# Mutations at the interface of a nanobody with L-rhamnose mutarotase

The target is a bacterial L-rhamnose mutarotase, an enzyme that interconverts the α and β anomers of L-rhamnose. The site combines methionine and aromatic side chains from helices and strands with a loop near the C-terminus.

Target sequence: MKRFGQVIKIKPEKLAYYRELHANPWKSVLDKIRECNIRNYSIFLLNDELLFAYFEYIGDNFEEDMQKMAADPETQRWWAETDPCQQPLELKEGEWWHTMEQIFYTK

Starting nanobody (VHH) sequence: QLQLVESGGGLVQAGGSLRLSCTASGSTHAMGWFRQGPGKEREFVAYIMWAGGSTYYADSVKGRFTISRDNAKNTLYLQMNSLKSEDTAVYYCAATLSPQFPGADVWGKGTRVTVSS

Computed backbone of the complex, before any changes:
């Protein structure tokens, strides 16, 4: 099992739409997330500026599962709605969500 | 495994133009261009979100370079106009497979661009 803590900025003018999308998520997108071995996926908002995500990956091959996600037409449609709402902190290394260092864990 | 193949590099005079291409063997979340000049570290050039088409540019190329894509062909483009000697570099295509991927996972071998004065 791998644990991911991630951060990205939200565009102020898109925040309301972003909240609506996540209050009414598409079942097909949720099913694909589960199929790709992602669990306990949570998104938190700080100061109407920063989004923090936490999720766990329980699969054997993260790259392979992310390829399945990218190949899904419904996931692509979902990203077309969510990506314009977000602003990456830094595009160094090509990341969208910035992955933070885990400094503590307890079972 | 996803593969990226670049093309379009070459020698061009300052003020000239080139168009780079990169074909992906499968679907991606996002694709972009990075470059490494002589004696320099690799740096970000431009990035495009595959589904929505939002684009991002390094300040040094804004207004001169245009990133675009053809979703049907899984092909990324970089139109480079008003080229300067400081644009001389090996240009690398890169891709991410999901918003959650911790950085670009897949890189091309690069294509060389030389801008002569």
């Amino acid at each position: 099992m791998k644990r991911f803590g991630q951060v990205i900025k939200i565009k102020p003018e898109k925040l309301a739409y972003y909240r609506e999308l996540h209050a009414n998520p598409w079942k097909s997108v949720l099913d694909k997330i589960r199929e790709c071995n992602i669990r306990n996926y949570s998104i938190f908002l700080l100061n109407d500026e920063l989004l923090f995500a936490y999720f766990e990956y329980i699969g054997d091959n993260f790259e392979e599962d992310m390829q399945k996600m990218a190949a899904d037409p419904e996931t692509q449609r979902w990203w077309a709605e969510t990506d314009p709402c977000q602003q990456p902190l830094e595009l160094k290394e090509g990341e969208w969500w910035h992955t933070m260092e885990q400094i503590f864990y307890t079972k | 495994q996803l593969q990226l193949v670049e093309s379009g590099g070459g020698l061009v005079q300052a003020g000239g133009s080139l168009r780079l291409s990169c074909t992906a063997s499968g679907s991606t979340h996002a694709m972009g261009w990075f470059r490494q000049g002589p004696g320099k570290e690799r740096e970000f050039v431009a990035y495009i979100m595959w589904a929505g088409g939002s684009t991002y540019y390094a300040d040094s190329v804004k207004g001169r370079f245009t990133i675009s894509r053809d979703n049907a062909k899984n092909t990324l483009y970089l139109q480079m106009n008003s080229l300067k000697s400081e644009d001389t570099a090996v240009y690398y295509c890169a891709a991410t497979l999901s918003p959650q991927f911790p950085g670009a996972d897949v890189w091309g071998k690069g294509t060389r661009v030389t801008v002569s004065s």

Both chains are numbered sequentially, without an antibody numbering scheme. Initially, binder residues 97–101 lie against target F55, F62, M66 and W79, while binder F34, F44, Y47 and Y56 meet the target loop carrying L91, G94 and W96. All structures and binding outcomes here come from computation, not experiment. Each mutant is compared with its parent, the best design up to that point.

## 1. Q100F

Q100F is predicted to be beneficial and is carried forward. The glutamine's hydrogen bond to target Y41 is lost, but phenylalanine keeps the backbone bond to target Q6 and extends its packing from F55 to I38, Y41, M66 and M69. This largely hydrophobic pocket probably suits a ring better than an amide.

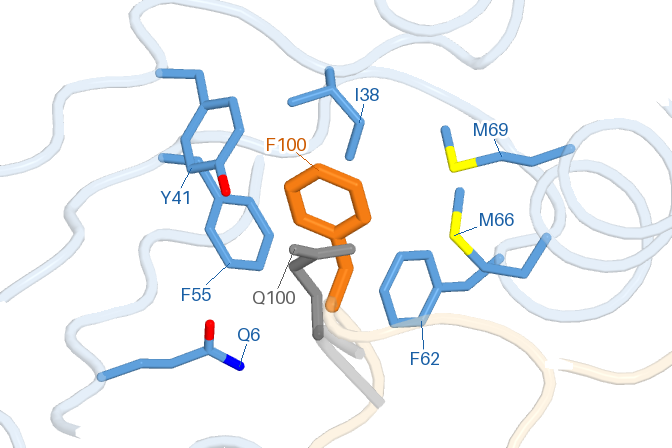
Q100F, with the old side chain in gray, the new in orange, and target residues including I38, Y41, F55 and M66 in blue. The close-ups each come from a single predicted structure, whose polar contacts are dashed; the text counts only contacts that most of the models share.

## 2. S98W

The S98W mutant is far inferior by the score. Serine rests against target M66 and W79. Tryptophan also reaches F55 and M69, but binder L97 loses target E63 and binder F100 loses target I38, suggesting that the indole displaces its neighbors.

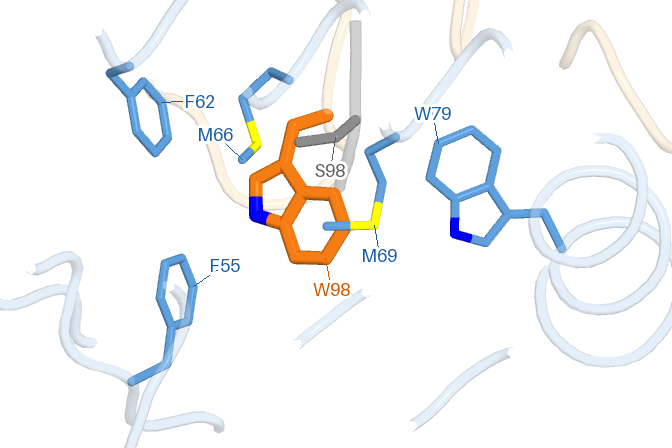
S98W beside target F55, M66, M69 and W79.

## 3. T28E and Y56F

Together, T28E and Y56F are predicted to be strongly deleterious. Binder residue 28 loses its backbone hydrogen bond to target Q76 and only grazes A70. Phenylalanine at 56 preserves the tyrosine's packing with target P88, L91 and W96. The lost bond may matter, but neither mutation is tested alone.

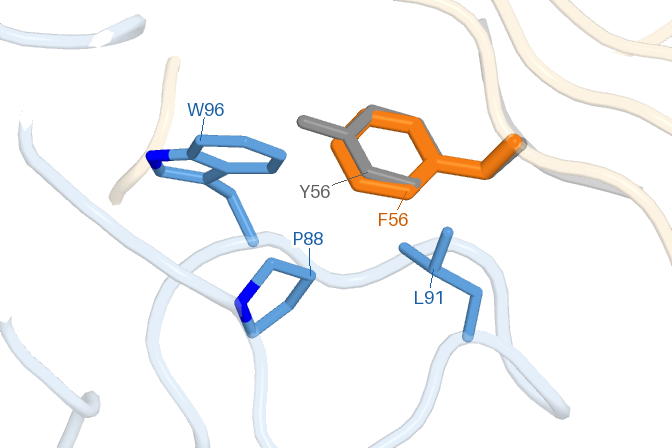
Y56F beside target P88, L91 and W96.

## 4. S98I

With S98I, the nanobody is predicted to bind much more weakly. Isoleucine meets target M66 and W79 as serine does, yet binder A51 loses target W79 and binder L97 loses target E63. The branched side chain may be too wide for this space.

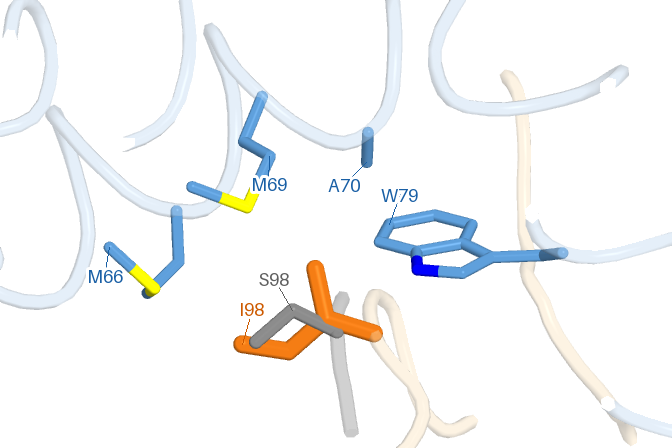
S98I beside target M66, M69, A70 and W79.

## 5. S98K

S98K is also predicted to be strongly deleterious. Lysine keeps target M66 but not W79, and the backbone bond from binder T28 to target Q76 disappears. Crowding would account for all three larger residues, with charge a possible added cost in these nonpolar surroundings.

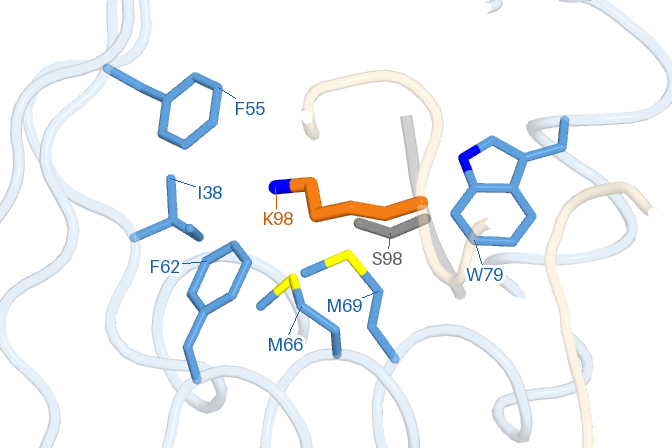
S98K among target F55, F62, M66, M69 and W79.

## 6. A104S

A104S is predicted to be neutral, so the parent stays. The alanine's backbone hydrogen bond with target E93 gives way to a bond from serine to the target G94 backbone, plausibly an even trade.

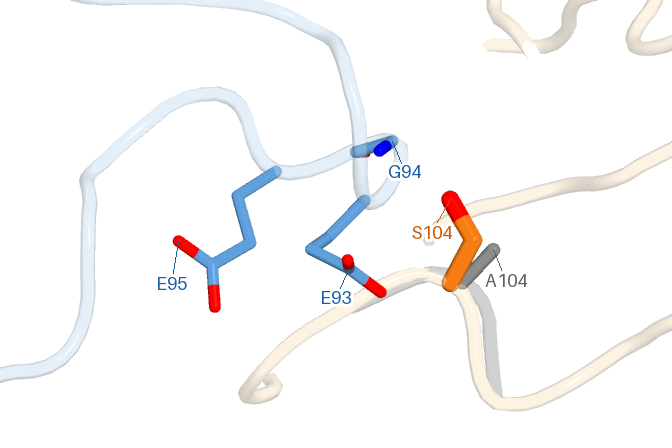
A104S beside target E93, G94 and E95.

## 7. G52A

The G52A mutant is superior by the score and becomes the parent. Glycine only brushes target A80, whereas alanine packs against target P84. The methyl group seems to add a small nonpolar contact without disturbing the others.

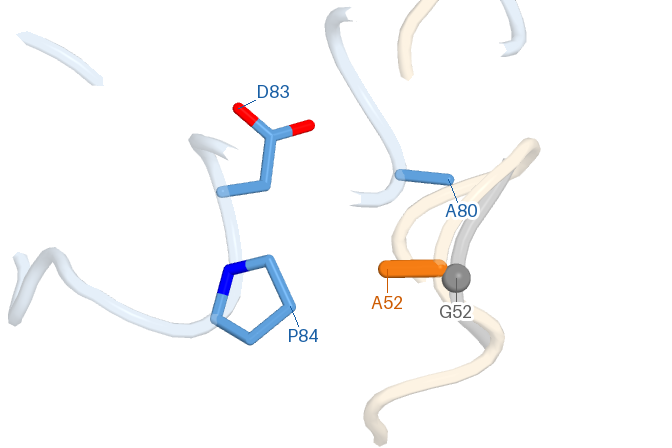
G52A beside target A80, D83 and P84.

## 8. S98G and F101I

Combining S98G with F101I is predicted to be deleterious. Glycine gives up the serine's packing against target M66 and W79, while isoleucine at 101 retains target F62 and M66 but loses E63. Reduced packing at either position could be responsible.

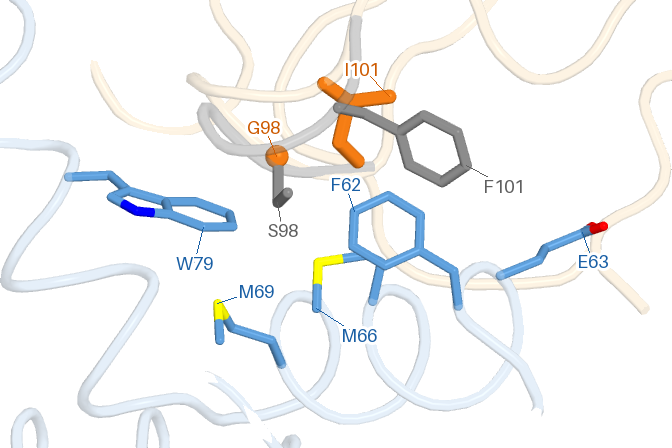
S98G and F101I with target F62, E63, M66 and W79.

## 9. Y47H

Y47H is about level with the parent by the score and is not kept. Histidine still meets target L91 but loses both the packing and the hydrogen bond with target G94, which therefore appear to contribute little.

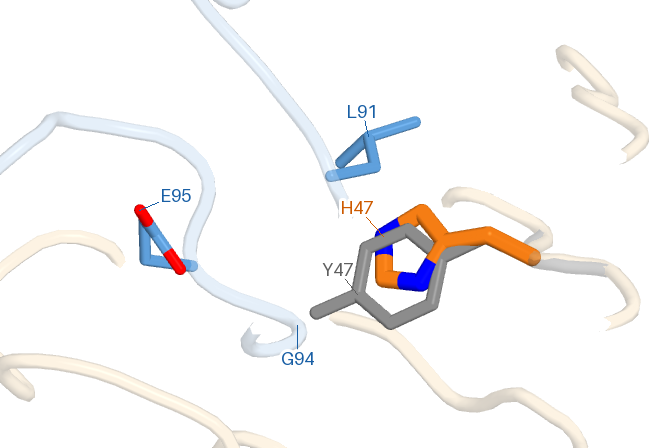
Y47H beside target L91, G94 and E95.

## 10. P99A

The P99A mutant is predicted to bind more weakly. Proline lies against target W79 and hydrogen-bonds through its backbone to target Q6, whereas alanine makes only glancing contacts. The ring probably supplies both surface and rigidity, and without it binder F100 also loses target I38.

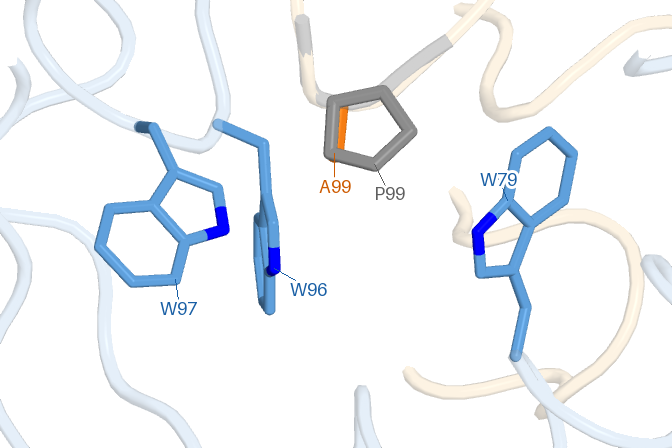
P99A beside target W79, W96 and W97.

## 11. G103F

G103F is inferior by the score. Glycine skims target residues 93–95, and phenylalanine finds no stable partner. The backbone bond between binder A104 and target E93 is also lost, so the binder loop may depend on glycine's small size or flexibility.

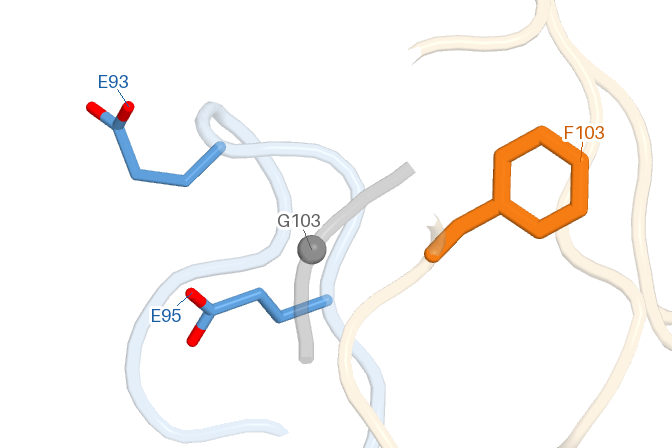
G103F with target E93 and E95.

## 12. F101S and A104L

The mutant carrying F101S and A104L is predicted to bind more tightly, and both mutations are carried forward. Serine gives up the phenylalanine's packing with target F62, E63 and M66. Leucine rests on target G94, replacing the alanine's backbone bond to E93. Meanwhile, binder F100 gains target I33, binder F44 gains target K92, and binder F34 shifts from target G94 to E93. The interface may settle more favorably overall, but neither mutation can be credited alone.

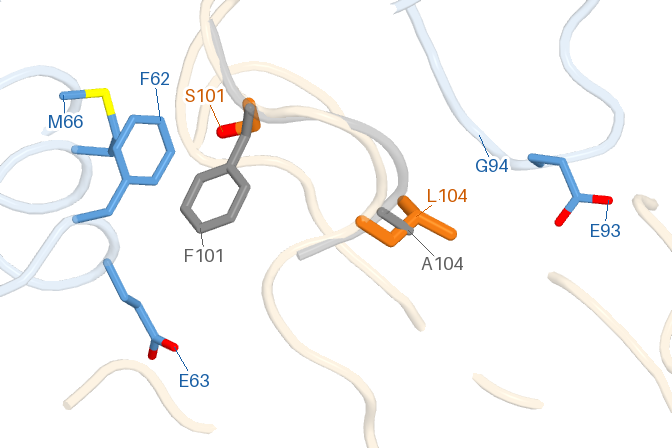
F101S and A104L with target F62, E63, M66, E93 and G94.

## 13. Y47W

Y47W is predicted to be deleterious. Where tyrosine packs against target L91 and G94, tryptophan only grazes G94. Binder F44 and Y56 also lose target L91, suggesting that the larger ring pushes the target loop away.

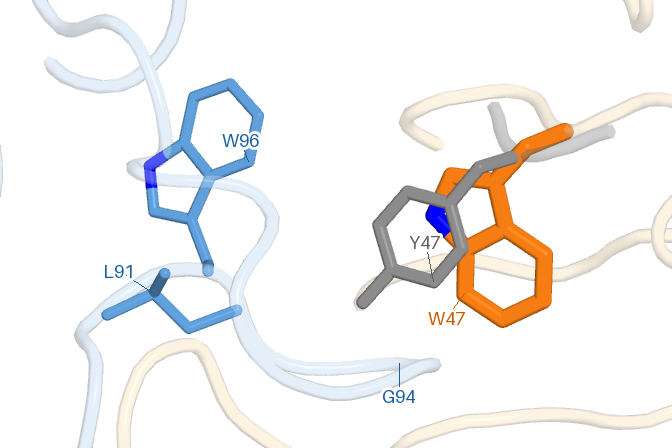
Y47W beside target L91, G94 and W96.

## 14. H29Y

H29Y is predicted to be neutral, and histidine is retained. Both residues pack against target W79 and W96 and hydrogen-bond to target D83, so either polar aromatic side chain seems able to fill this role.

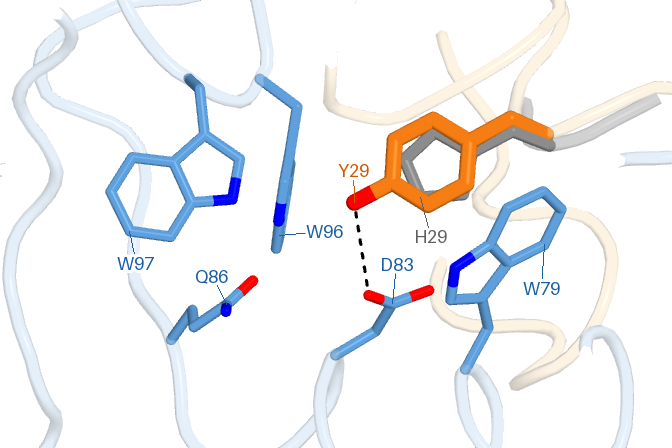
H29Y among target W79, D83, Q86, W96 and W97.

## 15. A52Y

By the score, A52Y is roughly equal to the parent, which stays. Tyrosine meets target P84 just as alanine does, and its extra bulk finds no further partner.

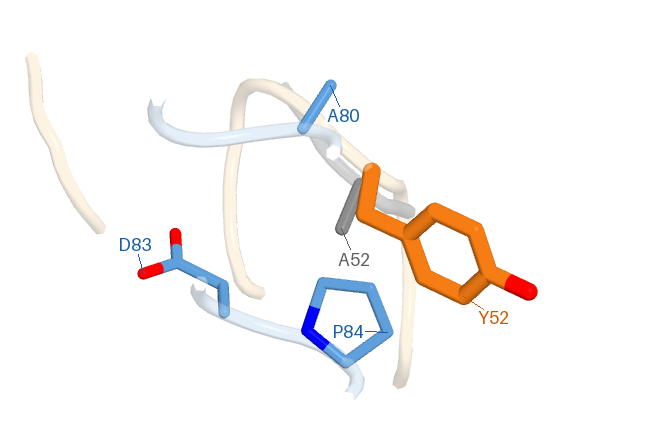
A52Y beside target A80, D83 and P84.

## 16. Y47L

Y47L is predicted to be neutral and is not adopted. Leucine lacks the hydrogen bond to target G94 and only lightly touches L91, G94 and W96. As with histidine, the tyrosine's contacts appear dispensable when its replacement is no larger.

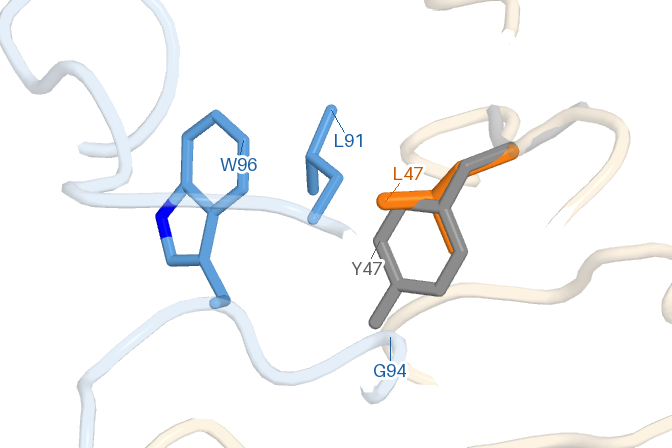
Y47L beside target L91, G94 and W96.

## 17. A52D

The A52D mutant is predicted to bind more weakly. Aspartate keeps target P84 and adds A80, but binder Y47 loses its bond to target G94 and binder F44 loses target L91. Since tyrosine is tolerated here, charge is a likelier cause than size, perhaps through repulsion from target D83.

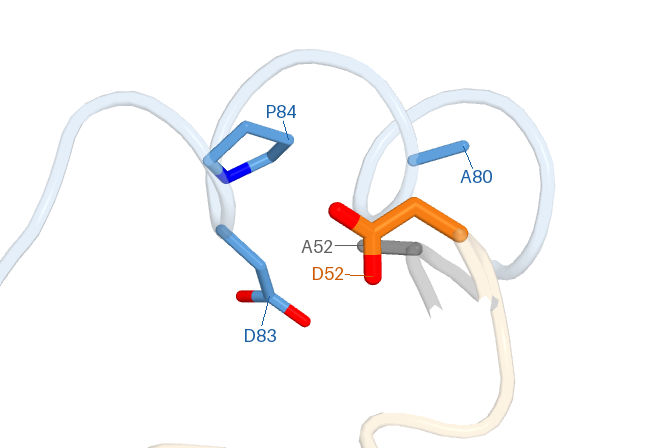
A52D beside target A80, D83 and P84.

## The best design and what the target favors

The best design carries G52A, Q100F, F101S and A104L. It is far superior to the starting nanobody by the score, and its interface is modelled with confidence.

Final sequence: QLQLVESGGGLVQAGGSLRLSCTASGSTHAMGWFRQGPGKEREFVAYIMWAAGSTYYADSVKGRFTISRDNAKNTLYLQMNSLKSEDTAVYYCAATLSPFSPGLDVWGKGTRVTVSS

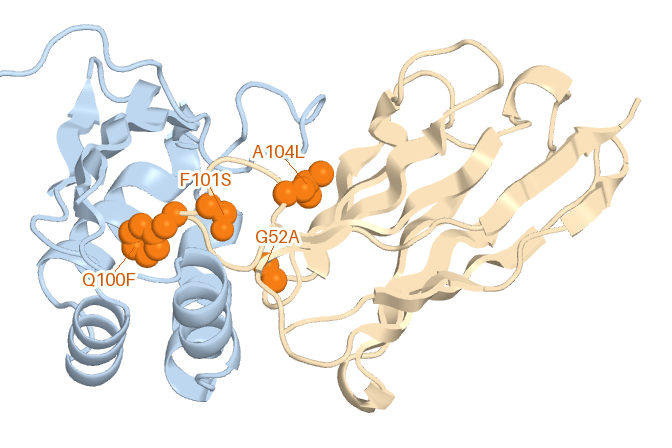
The final complex, with the target in pale blue, the binder in pale orange, and side chains that differ from the start as orange spheres.

The predictions favor an interface built around binder residues 98–100: a small serine against target M66 and W79, a proline beside W79, and a phenylalanine in the pocket lined by target I33, I38, Y41, F55, M66 and M69. Further along the binder loop, they favor glycine at 103, and serine at 101 paired with leucine at 104.

Around this core, histidine or tyrosine at binder position 29 bridges target W79, D83 and W96, and an uncharged side chain at 52 covers target P84, for which alanine is enough. Binder position 47 accepts tyrosine, histidine or leucine.

Above all, the predictions disfavor enlarging binder residue 98. They also count against tryptophan at 47, aspartate at 52, alanine at 99, phenylalanine at 103, and the pairs T28E with Y56F and S98G with F101I. Added bulk appears to help where the target offers room for it, and to cost where it unseats neighboring residues.